The target was a cullin protein neddylation domain-containing protein from Opisthokonta.

Target sequence, possibly a single domain of the protein: MAESSDVLKAVDEDRKYVIQATIVRIMKARKTMKNQALSKRSFQQISQRFAPKIPDIKKAIETLLEKEYIERVDGSKDTFAYVA

Starting nanobody, numbered sequentially along the chain: QVQLQESGGGLVMTGGSLRLSCAVSGRRILNLAIAWFRQAPGKEREFVSGMRVYDGRTYSADSVKDRFTISRDKTKNTVYLQMNSLKPEDTAVYYCAATYTSDLSDLLDPSNLKYWGQGTQVTVSS

In silico complex, binder last:
């Protein structure tokens, strides 16, 4: 049942959740951030646990937009706001 | 969750104009990138025009960029495709599609689009 492929998938899923949780925590504290600043701060904090890939941070932000944890700010270029 | 509904298609003479609408429900368009694709009989779906809704940046295929304009109405949660100077080769089923991305280049490949409408027929006669 638990093969090496299944273990790698479980690690990959755990890392995705860490990235998402980190982004949510940052956004909850800061309320509003530009994409570049959010990505940089997320990269720095996640790096304490594992080496994140920039595309994985991008994908996590897209997932959080879809889940409505964050939203884009109308009229402000590339800015996110936390959804309370 | 995200549902797209196209409208505004029909029969038009060469040189005429149509405006297609893509009404979005379930989610705000502000958070989406939205693109129009078209498919003529026997051909693959092809990219027409796309928009990153939050800032209004657009990109259109070279074959239509001087004639078609994509726009948005955030109040109606709707994206439009204004098609001017229509030609018989514009005849196709037009689809709107959406995904969560900040990269306009992601819109060029239909496999990157998560949500699709049912399509609206545009027929341009001589």
């Amino acid at each position: 049942m638990a093969e090496s492929s299944d273990v790698l998938k479980a690690v990959d899923e755990d890392r995705k959740y860490v990235i998402q949780a980190t982004i949510v925590r940052i956004m909850k504290a800061r309320k509003t951030m530009k994409n570049q600043a959010l990505s940089k701060r997320s990269f720095q904090q996640i790096s304490q646990r594992f080496a994140p890939k920039i595309p994985d941070i991008k994908k996590a932000i897209e997932t959080l937009l879809e889940k409505e944890y964050i939203e884009r700010v109308d009229g402000s270029k590339d800015t996110f706001a936390y959804v309370a | 969750q995200v549902q797209l509904q196209e409208s505004g298609g029909g029969l038009v003479m060469t040189g005429g104009s149509l405006r297609l609408s893509c009404a979005v429900s379930g989610r705000r368009i502000l958070n989406l990138a939205i693109a129009w694709f078209r498919q003529a009989p026997g051909k693959e779906r092809e990219f027409v025009s796309g928009m990153r809704v939050y800032d209004g940046r657009t990109y259109s295929a070279d074959s239509v960029k001087d004639r078609f304009t994509i726009s948005r109405d955030k109040t109606k949660n709707t994206v439009y495709l204004q098609m001017n100077s229509l030609k018989p080769e514009d005849t196709a089923v037009y689809y709107c599609a959406a995904t969560y991305t900040s990269d306009l280049s992601d819109l060029l490949d239909p496999s990157n689009l998560k949500y699709w409408g049912q399509g609206t027929q545009v027929t341009v006669s001589s």

All structures and effects described here were computed, not measured by experiment.

## Candidate 1: D109S

D109, in the binder's CDR3, had no lasting contact with the target. The predicted effect of D109S on binding was neutral. Serine made no lasting contact either, so the lost charge apparently mattered little this far from the target. The starting nanobody remained the working design.

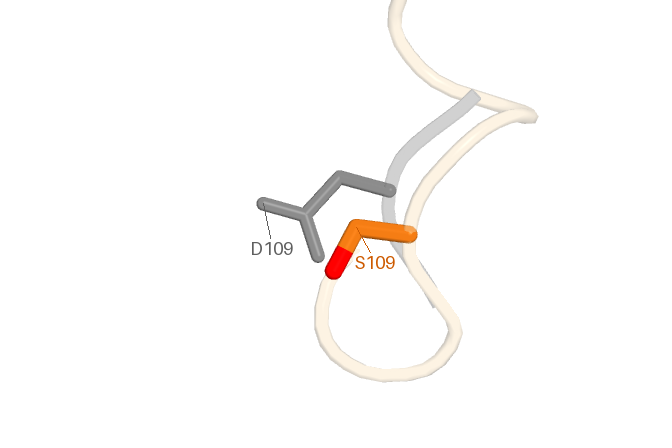
D109S, with the old side chain in gray and the new in orange; target residues, blue in these close-ups, are too distant to be drawn here. Dashes in these pictures mark polar contacts in a single prediction; the text goes by what most predictions agree on, which may be fewer bonds.

## Candidate 2: N31T

N31, in CDR1, formed a hydrogen bond with the backbone of target R72. After N31T, the binder was expected to show a large loss in affinity, and the substitution was dropped. The variant could not be placed reliably on the target. A backbone partner has little freedom to move, and threonine's shorter side chain probably could not reach it as asparagine's amide had.

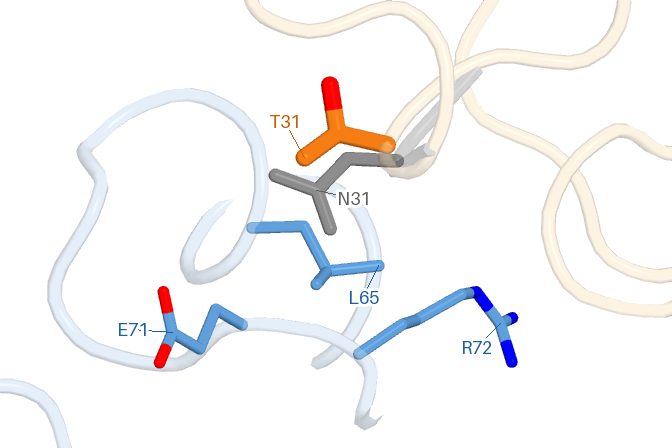
N31T laid onto the earlier design's pose, with target L65, E71 and R72.

## Candidate 3: T101Y

T101, in CDR3, only grazed target K58 and E62. Our model suggested that T101Y hindered recognition of the target, so threonine stayed. The tyrosine did find a partner, lying against target R72. That residue was already engaged by the binder's L30, N31 and Y54, and a bulky newcomer may have crowded the arrangement.

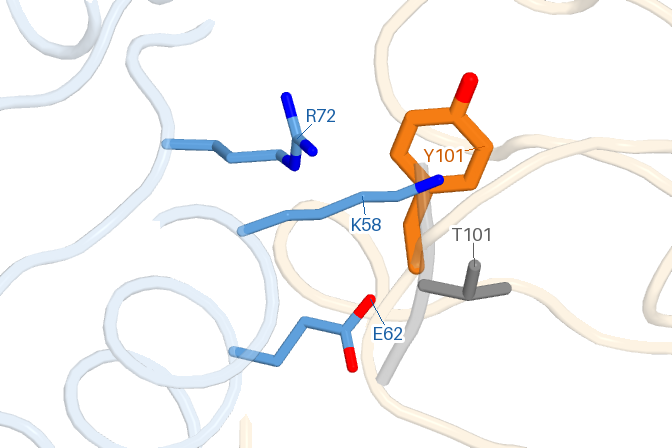
T101Y with target K58, E62 and R72.

## Candidate 4: Y54D

Y54, in CDR2, rested against target R72 and D78 and hydrogen-bonded to D78. The Y54D variant probably bound far less strongly and was set aside. No dependable binding arrangement emerged. Aspartate might seem a natural partner for R72, but it removed the broad aromatic surface and would have brought a negative charge near D78, both plausible costs.

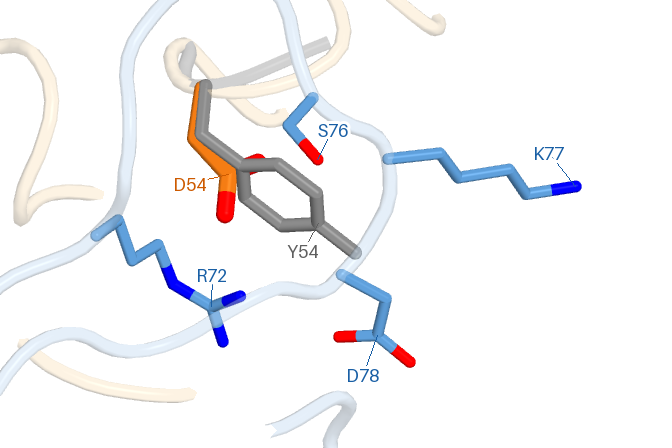
Y54D laid onto the earlier design's pose, with target R72, S76, K77 and D78.

## Candidate 5: D103P

D103, in CDR3, made a salt bridge with K58 on a target helix. Introducing D103P sharply lowered the predicted affinity, and the working design stayed as it was. The position of the variant on the target was uncertain. Proline both removes the charge and restricts the backbone, so a distorted loop could have mattered as much as the missing salt bridge.

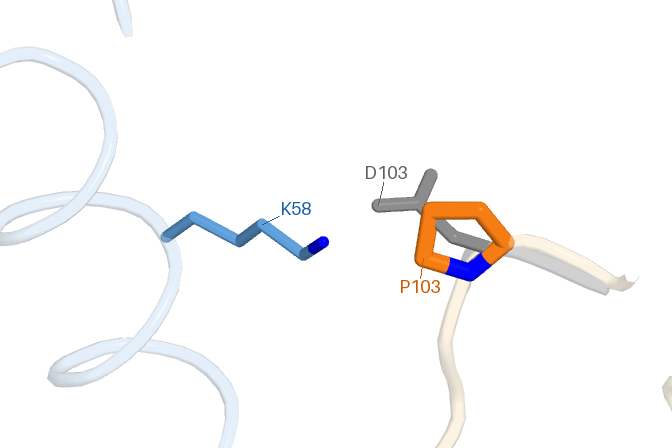
D103P laid onto the earlier design's pose, with target K58.

## Candidate 6: L30H

L30, in CDR1, lay against target R72 and D74. Introduced into this binder, L30H was predicted to be a neutral change and was not adopted.

Histidine kept those contacts and added a hydrogen bond to the R72 backbone. Binder N31 gained contact with target L65 and a backbone hydrogen bond to R72, while binder D55 met target G75. However, binder Y54 lost its hold on target D78, and binder K74 no longer nestled against target D74. The gains and losses seemed to cancel.

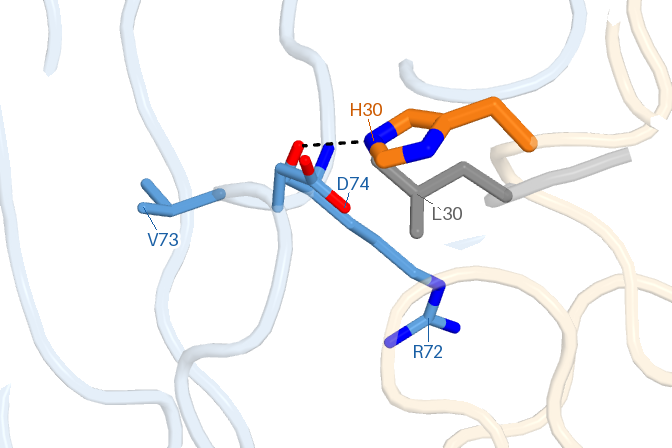
L30H with target R72, V73 and D74.

## Candidate 7: R52I and Y100F

R52, in CDR2, had no persistent target contact, while Y100, in CDR3, covered target L65 and E66. The computed effect of R52I with Y100F on binding was positive, and this candidate became the working design.

I52 also stayed clear of the target, and F100 covered the same residues as tyrosine. New contacts appeared in CDR1: R27 and R28 hydrogen-bonded to the backbones of target L65 and R72, respectively, and L30 reached target V73. Phenylalanine may have suited the hydrophobic L65 better, or isoleucine may have helped the loops settle. Since the substitutions came together, neither could be credited alone.

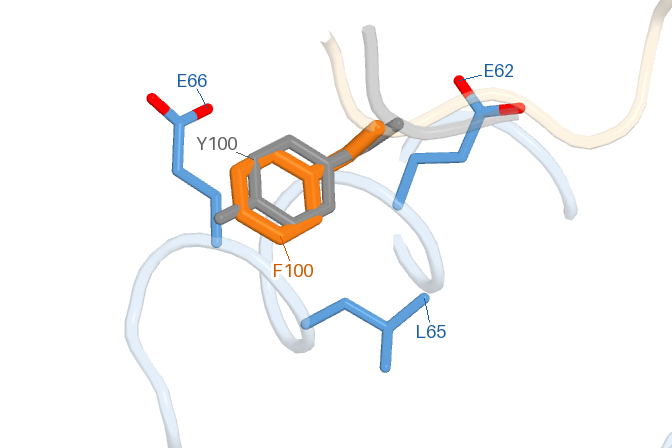
Y100F with target E62, L65 and E66.

## Candidate 8: Y115K

Y115, in CDR3, hydrogen-bonded to target E66. After Y115K, the binder showed a predicted gain in affinity, and the substitution joined R52I and Y100F in the working design. The lysine had no stable target contact, so the contacts did not explain the gain. One possibility was a longer-range attraction to the acidic surface around target E62, E66 and E68.

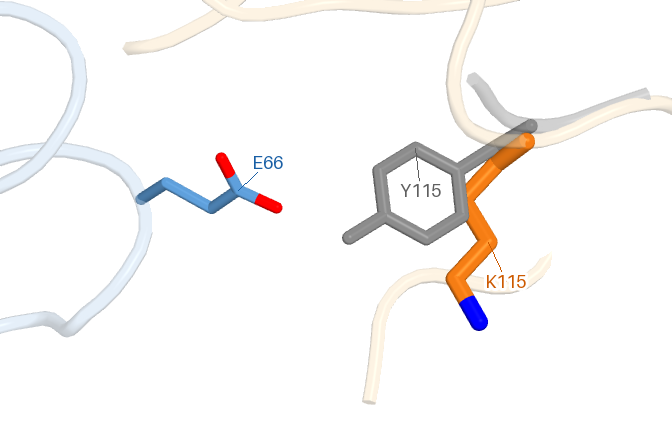
Y115K with target E66.

## Candidate 9: Y54H

In the current working design, binder Y54 still leaned on target R72 and D78, though without its earlier hydrogen bond. Our model suggested that Y54H severely hindered recognition, and it was discarded. The variant had no well-defined position on the target. Histidine retained a flat ring, but a smaller and more polar one that probably covered R72 and D78 less well.

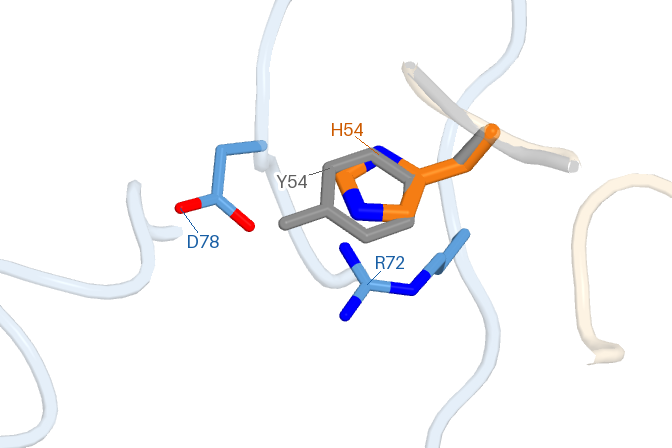
Y54H laid onto the earlier design's pose, with target R72 and D78.

## Candidate 10: S102K

S102, in CDR3, hydrogen-bonded through its backbone to target E62. The S102K variant was expected to bind much less strongly, so serine was kept. No trustworthy complex was obtained. Although lysine could in principle pair with E62, a backbone bond requires the loop to come close. A long side chain may not have fitted, and target K58 and R72 could have repelled its charge.

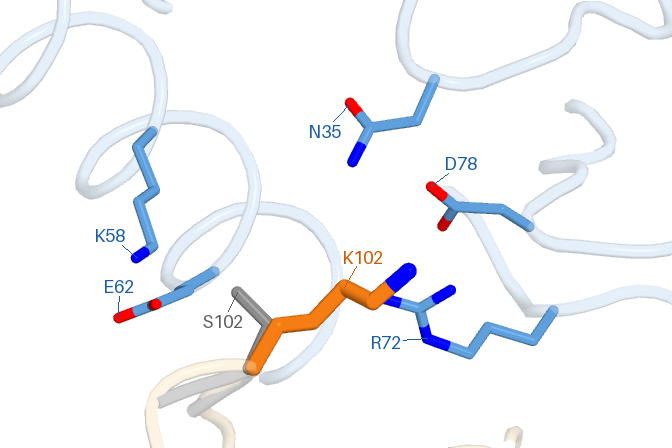
S102K laid onto the earlier design's pose, with target N35, K58, E62, R72 and D78.

## Candidate 11: F100R

Binder F100 sat against L65 and E66 on a target helix. Introducing F100R greatly lowered the modelled affinity, and the substitution was not retained. The prediction did not settle on a binding mode. Arginine offered a charge complementary to the nearby glutamates, but it was probably a poor replacement for an aromatic ring over L65.

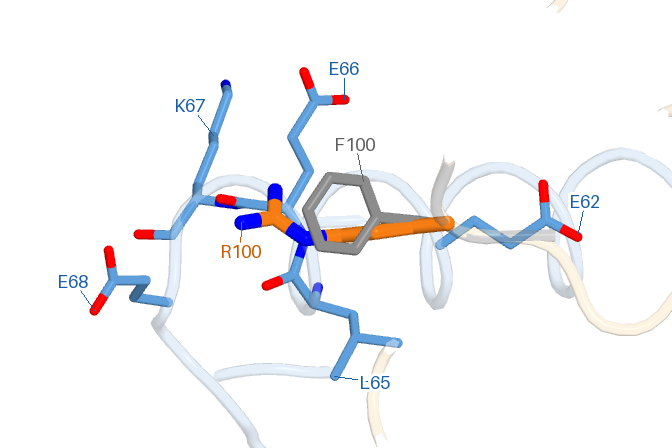
F100R laid onto the earlier design's pose, with target E62, L65, E66, K67 and E68.

## Candidate 12: N31S

By now, binder N31 touched target L65 as well as bonding to the R72 backbone. Introduced into this binder, N31S was a major predicted setback, and asparagine stayed. The variant lacked a credible placement. Serine has no branch, so threonine's branched shape was unlikely to be the whole problem earlier. Both probably lacked the reach and hydrogen-bonding geometry of the amide.

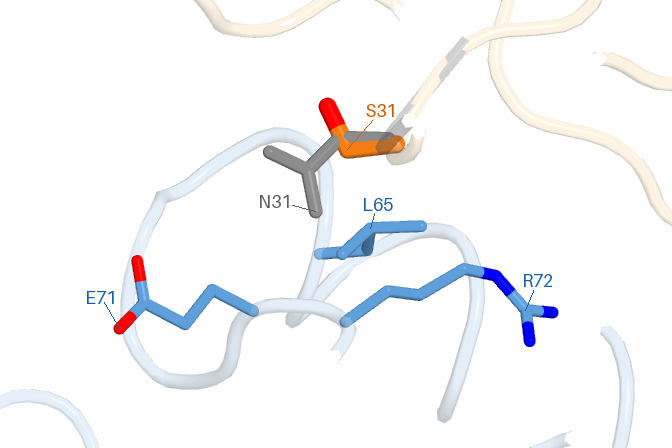
N31S laid onto the earlier design's pose, with target L65, E71 and R72.

## Candidate 13: S102N

Binder S102 again supplied its backbone hydrogen bond to target E62. The predicted effect of S102N on binding was strongly negative, leaving the working design unchanged. How the variant would sit on the target was unclear. Asparagine is uncharged, so repulsion could not explain both this result and that of lysine. Too little room for anything larger than serine was the simpler inference.

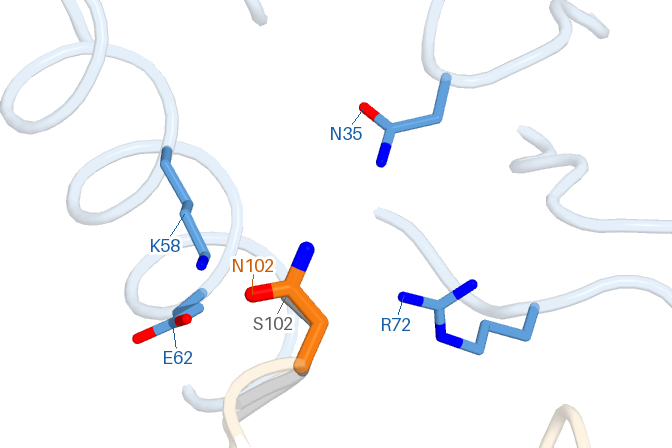
S102N laid onto the earlier design's pose, with target N35, K58, E62 and R72.

## Candidate 14: Y54W

Binder Y54 spanned target R72 and D78. After Y54W, the binder was expected to lose affinity relative to the working design, and tyrosine was retained. Tryptophan still lay against R72 but no longer met D78, and binder S102 lost its backbone bond to target E62. The loss was milder than with aspartate or histidine. A large ring apparently preserved part of tyrosine's role, while its different shape may have shifted the binder.

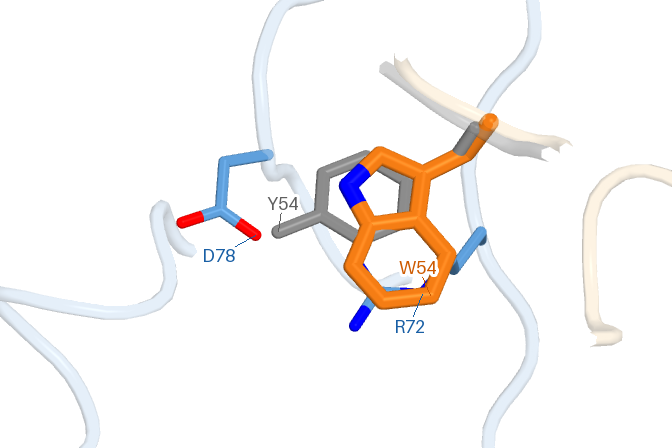
Y54W with target R72 and D78.

## Candidate 15: R27K and R28V

In CDR1, R27 bonded to the backbone of target L65 and rested against E68. R28 formed a salt bridge with target E71 and bonded to the R72 backbone. Our model suggested that R27K with R28V badly hindered recognition, and neither was carried forward.

The binding geometry could not be established. Lysine kept the charge but lacked arginine's flat, multi-donor guanidinium group, while valine's side chain could form neither a salt bridge nor a hydrogen bond. Either or both could have caused the loss.

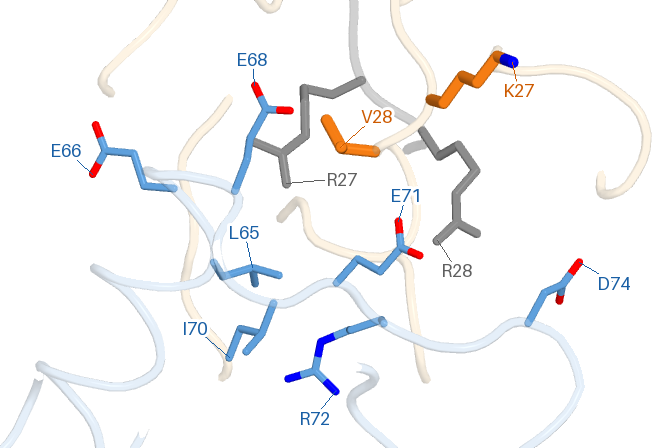
R27K and R28V laid onto the earlier design's pose, with target L65, E66, E68, I70, E71, R72 and D74.

## Candidate 16: Y54M

The ring of binder Y54 lay across target R72 and D78. The Y54M variant probably bound far less strongly and was rejected. No convincing complex was predicted. Methionine is hydrophobic but flexible and has no ring. Together with aspartate, histidine and tryptophan, it suggested that this site favored an aromatic side chain of about tyrosine's size and shape.

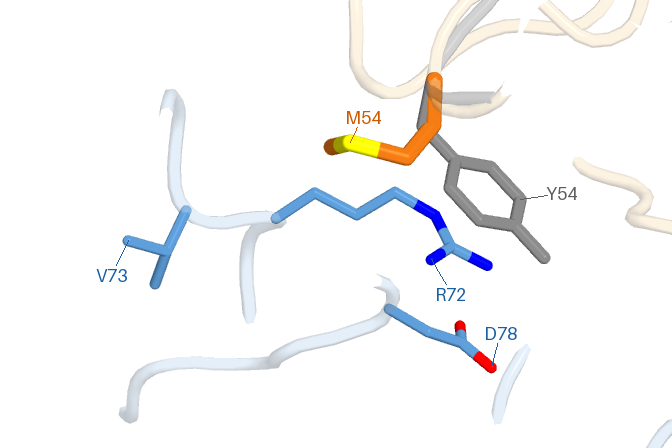
Y54M laid onto the earlier design's pose, with target R72, V73 and D78.

## Candidate 17: N31T and F100Y

Binder N31 contacted target L65 and the R72 backbone, and F100 covered L65 and E66. Introducing N31T with F100Y lowered the predicted affinity steeply, so both were left out. The variant could not be positioned with any certainty. N31T alone had been very damaging in the starting design, which had bound in the model with Y100. Threonine was therefore the likelier cause, and the pair revealed little about tyrosine versus phenylalanine.

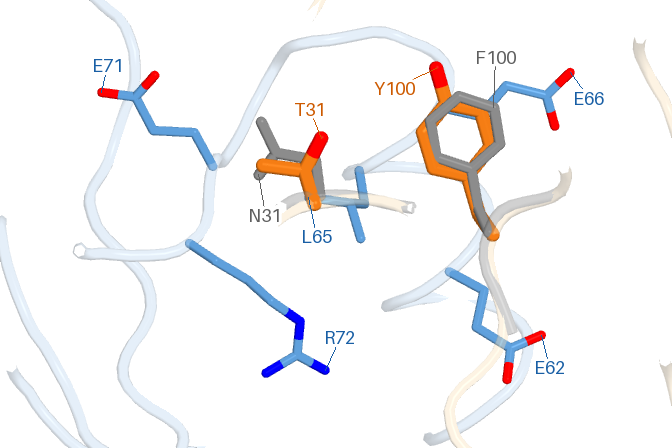
F100Y and N31T laid onto the earlier design's pose, with target E62, L65, E66, E71 and R72.

## Candidate 18: R27E

Binder R27 bonded to the target L65 backbone and lay alongside E68. Introduced into this binder, R27E was predicted to be a severe setback, and arginine remained. No reliable placement was found. Glutamate cannot donate a hydrogen bond to a backbone carbonyl, and its charge would have faced target E66 and E68. Lost bonding and repulsion probably both contributed.

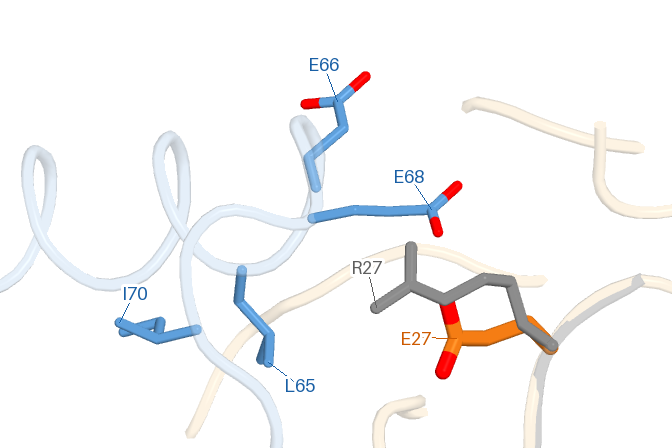
R27E laid onto the earlier design's pose, with target L65, E66, E68 and I70.

## Candidate 19: T101H and K114Y

In CDR3, T101 just brushed target E62, while K114 lay against E66 and formed a salt bridge with it. The computed effect of T101H with K114Y on binding was strongly negative, and the pair was not kept. The modelled complex was too uncertain to read. Histidine may have crowded position 101, as suspected for tyrosine, and K114Y removed the charge that paired with E66. Their shares of the loss could not be separated.

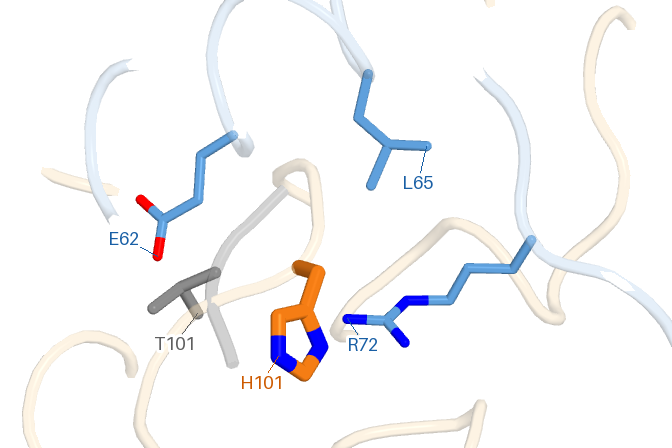
T101H laid onto the earlier design's pose, with target E62, L65 and R72.

## The final design and what the target favored

The best design overall was candidate 8, carrying R52I, Y100F and Y115K. It was predicted to bind far better than the starting nanobody, and its interface was modelled with confidence.

Final sequence: QVQLQESGGGLVMTGGSLRLSCAVSGRRILNLAIAWFRQAPGKEREFVSGMIVYDGRTYSADSVKDRFTISRDKTKNTVYLQMNSLKPEDTAVYYCAATFTSDLSDLLDPSNLKKWGQGTQVTVSS

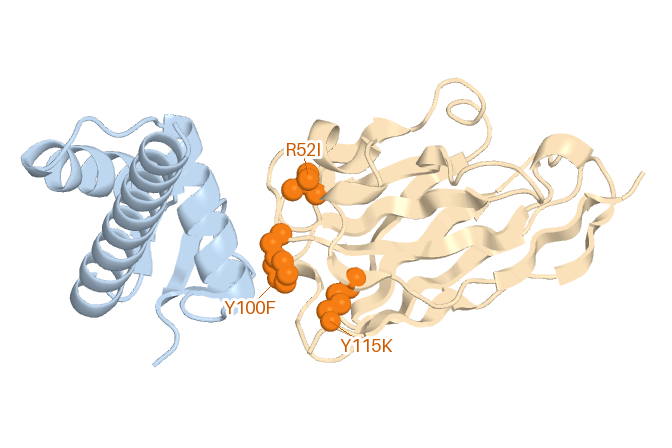
The whole final complex, with the target in pale blue, the binder in pale orange and side chains that differ from the start as orange spheres.

The predictions favored a binder that gripped two neighboring features of the target: the strand around R72 and the helix bearing E62, L65 and E66. Binder N31 linked them, apparently needing its amide to reach the R72 backbone. At position 54, tyrosine covered R72 and D78 and outperformed every replacement tried. At position 100, an aromatic ring over L65 was preferred to arginine. Position 30 accepted leucine or histidine.

Positive side chains suited the target's acidic residues. Binder R27 lay by E68, R28 paired with E71, K114 with E66, and framework K74 with target D74, with both arginines also bonding to the target backbone. Lysine was favored over tyrosine at 115 even without a direct contact. In CDR3, small residues were preferred at 101 and 102, probably letting the backbone of S102 approach E62.

The predictions argued against shortening N31, replacing Y54, enlarging residues 101 or 102, and putting a negative charge at 27. They also disfavored proline at 103, although the salt bridge from D103 to target K58 was absent from the final interface. Above all, they gave no support to trading a well-fitted ring or a small residue for a charge simply because an opposite charge lay nearby.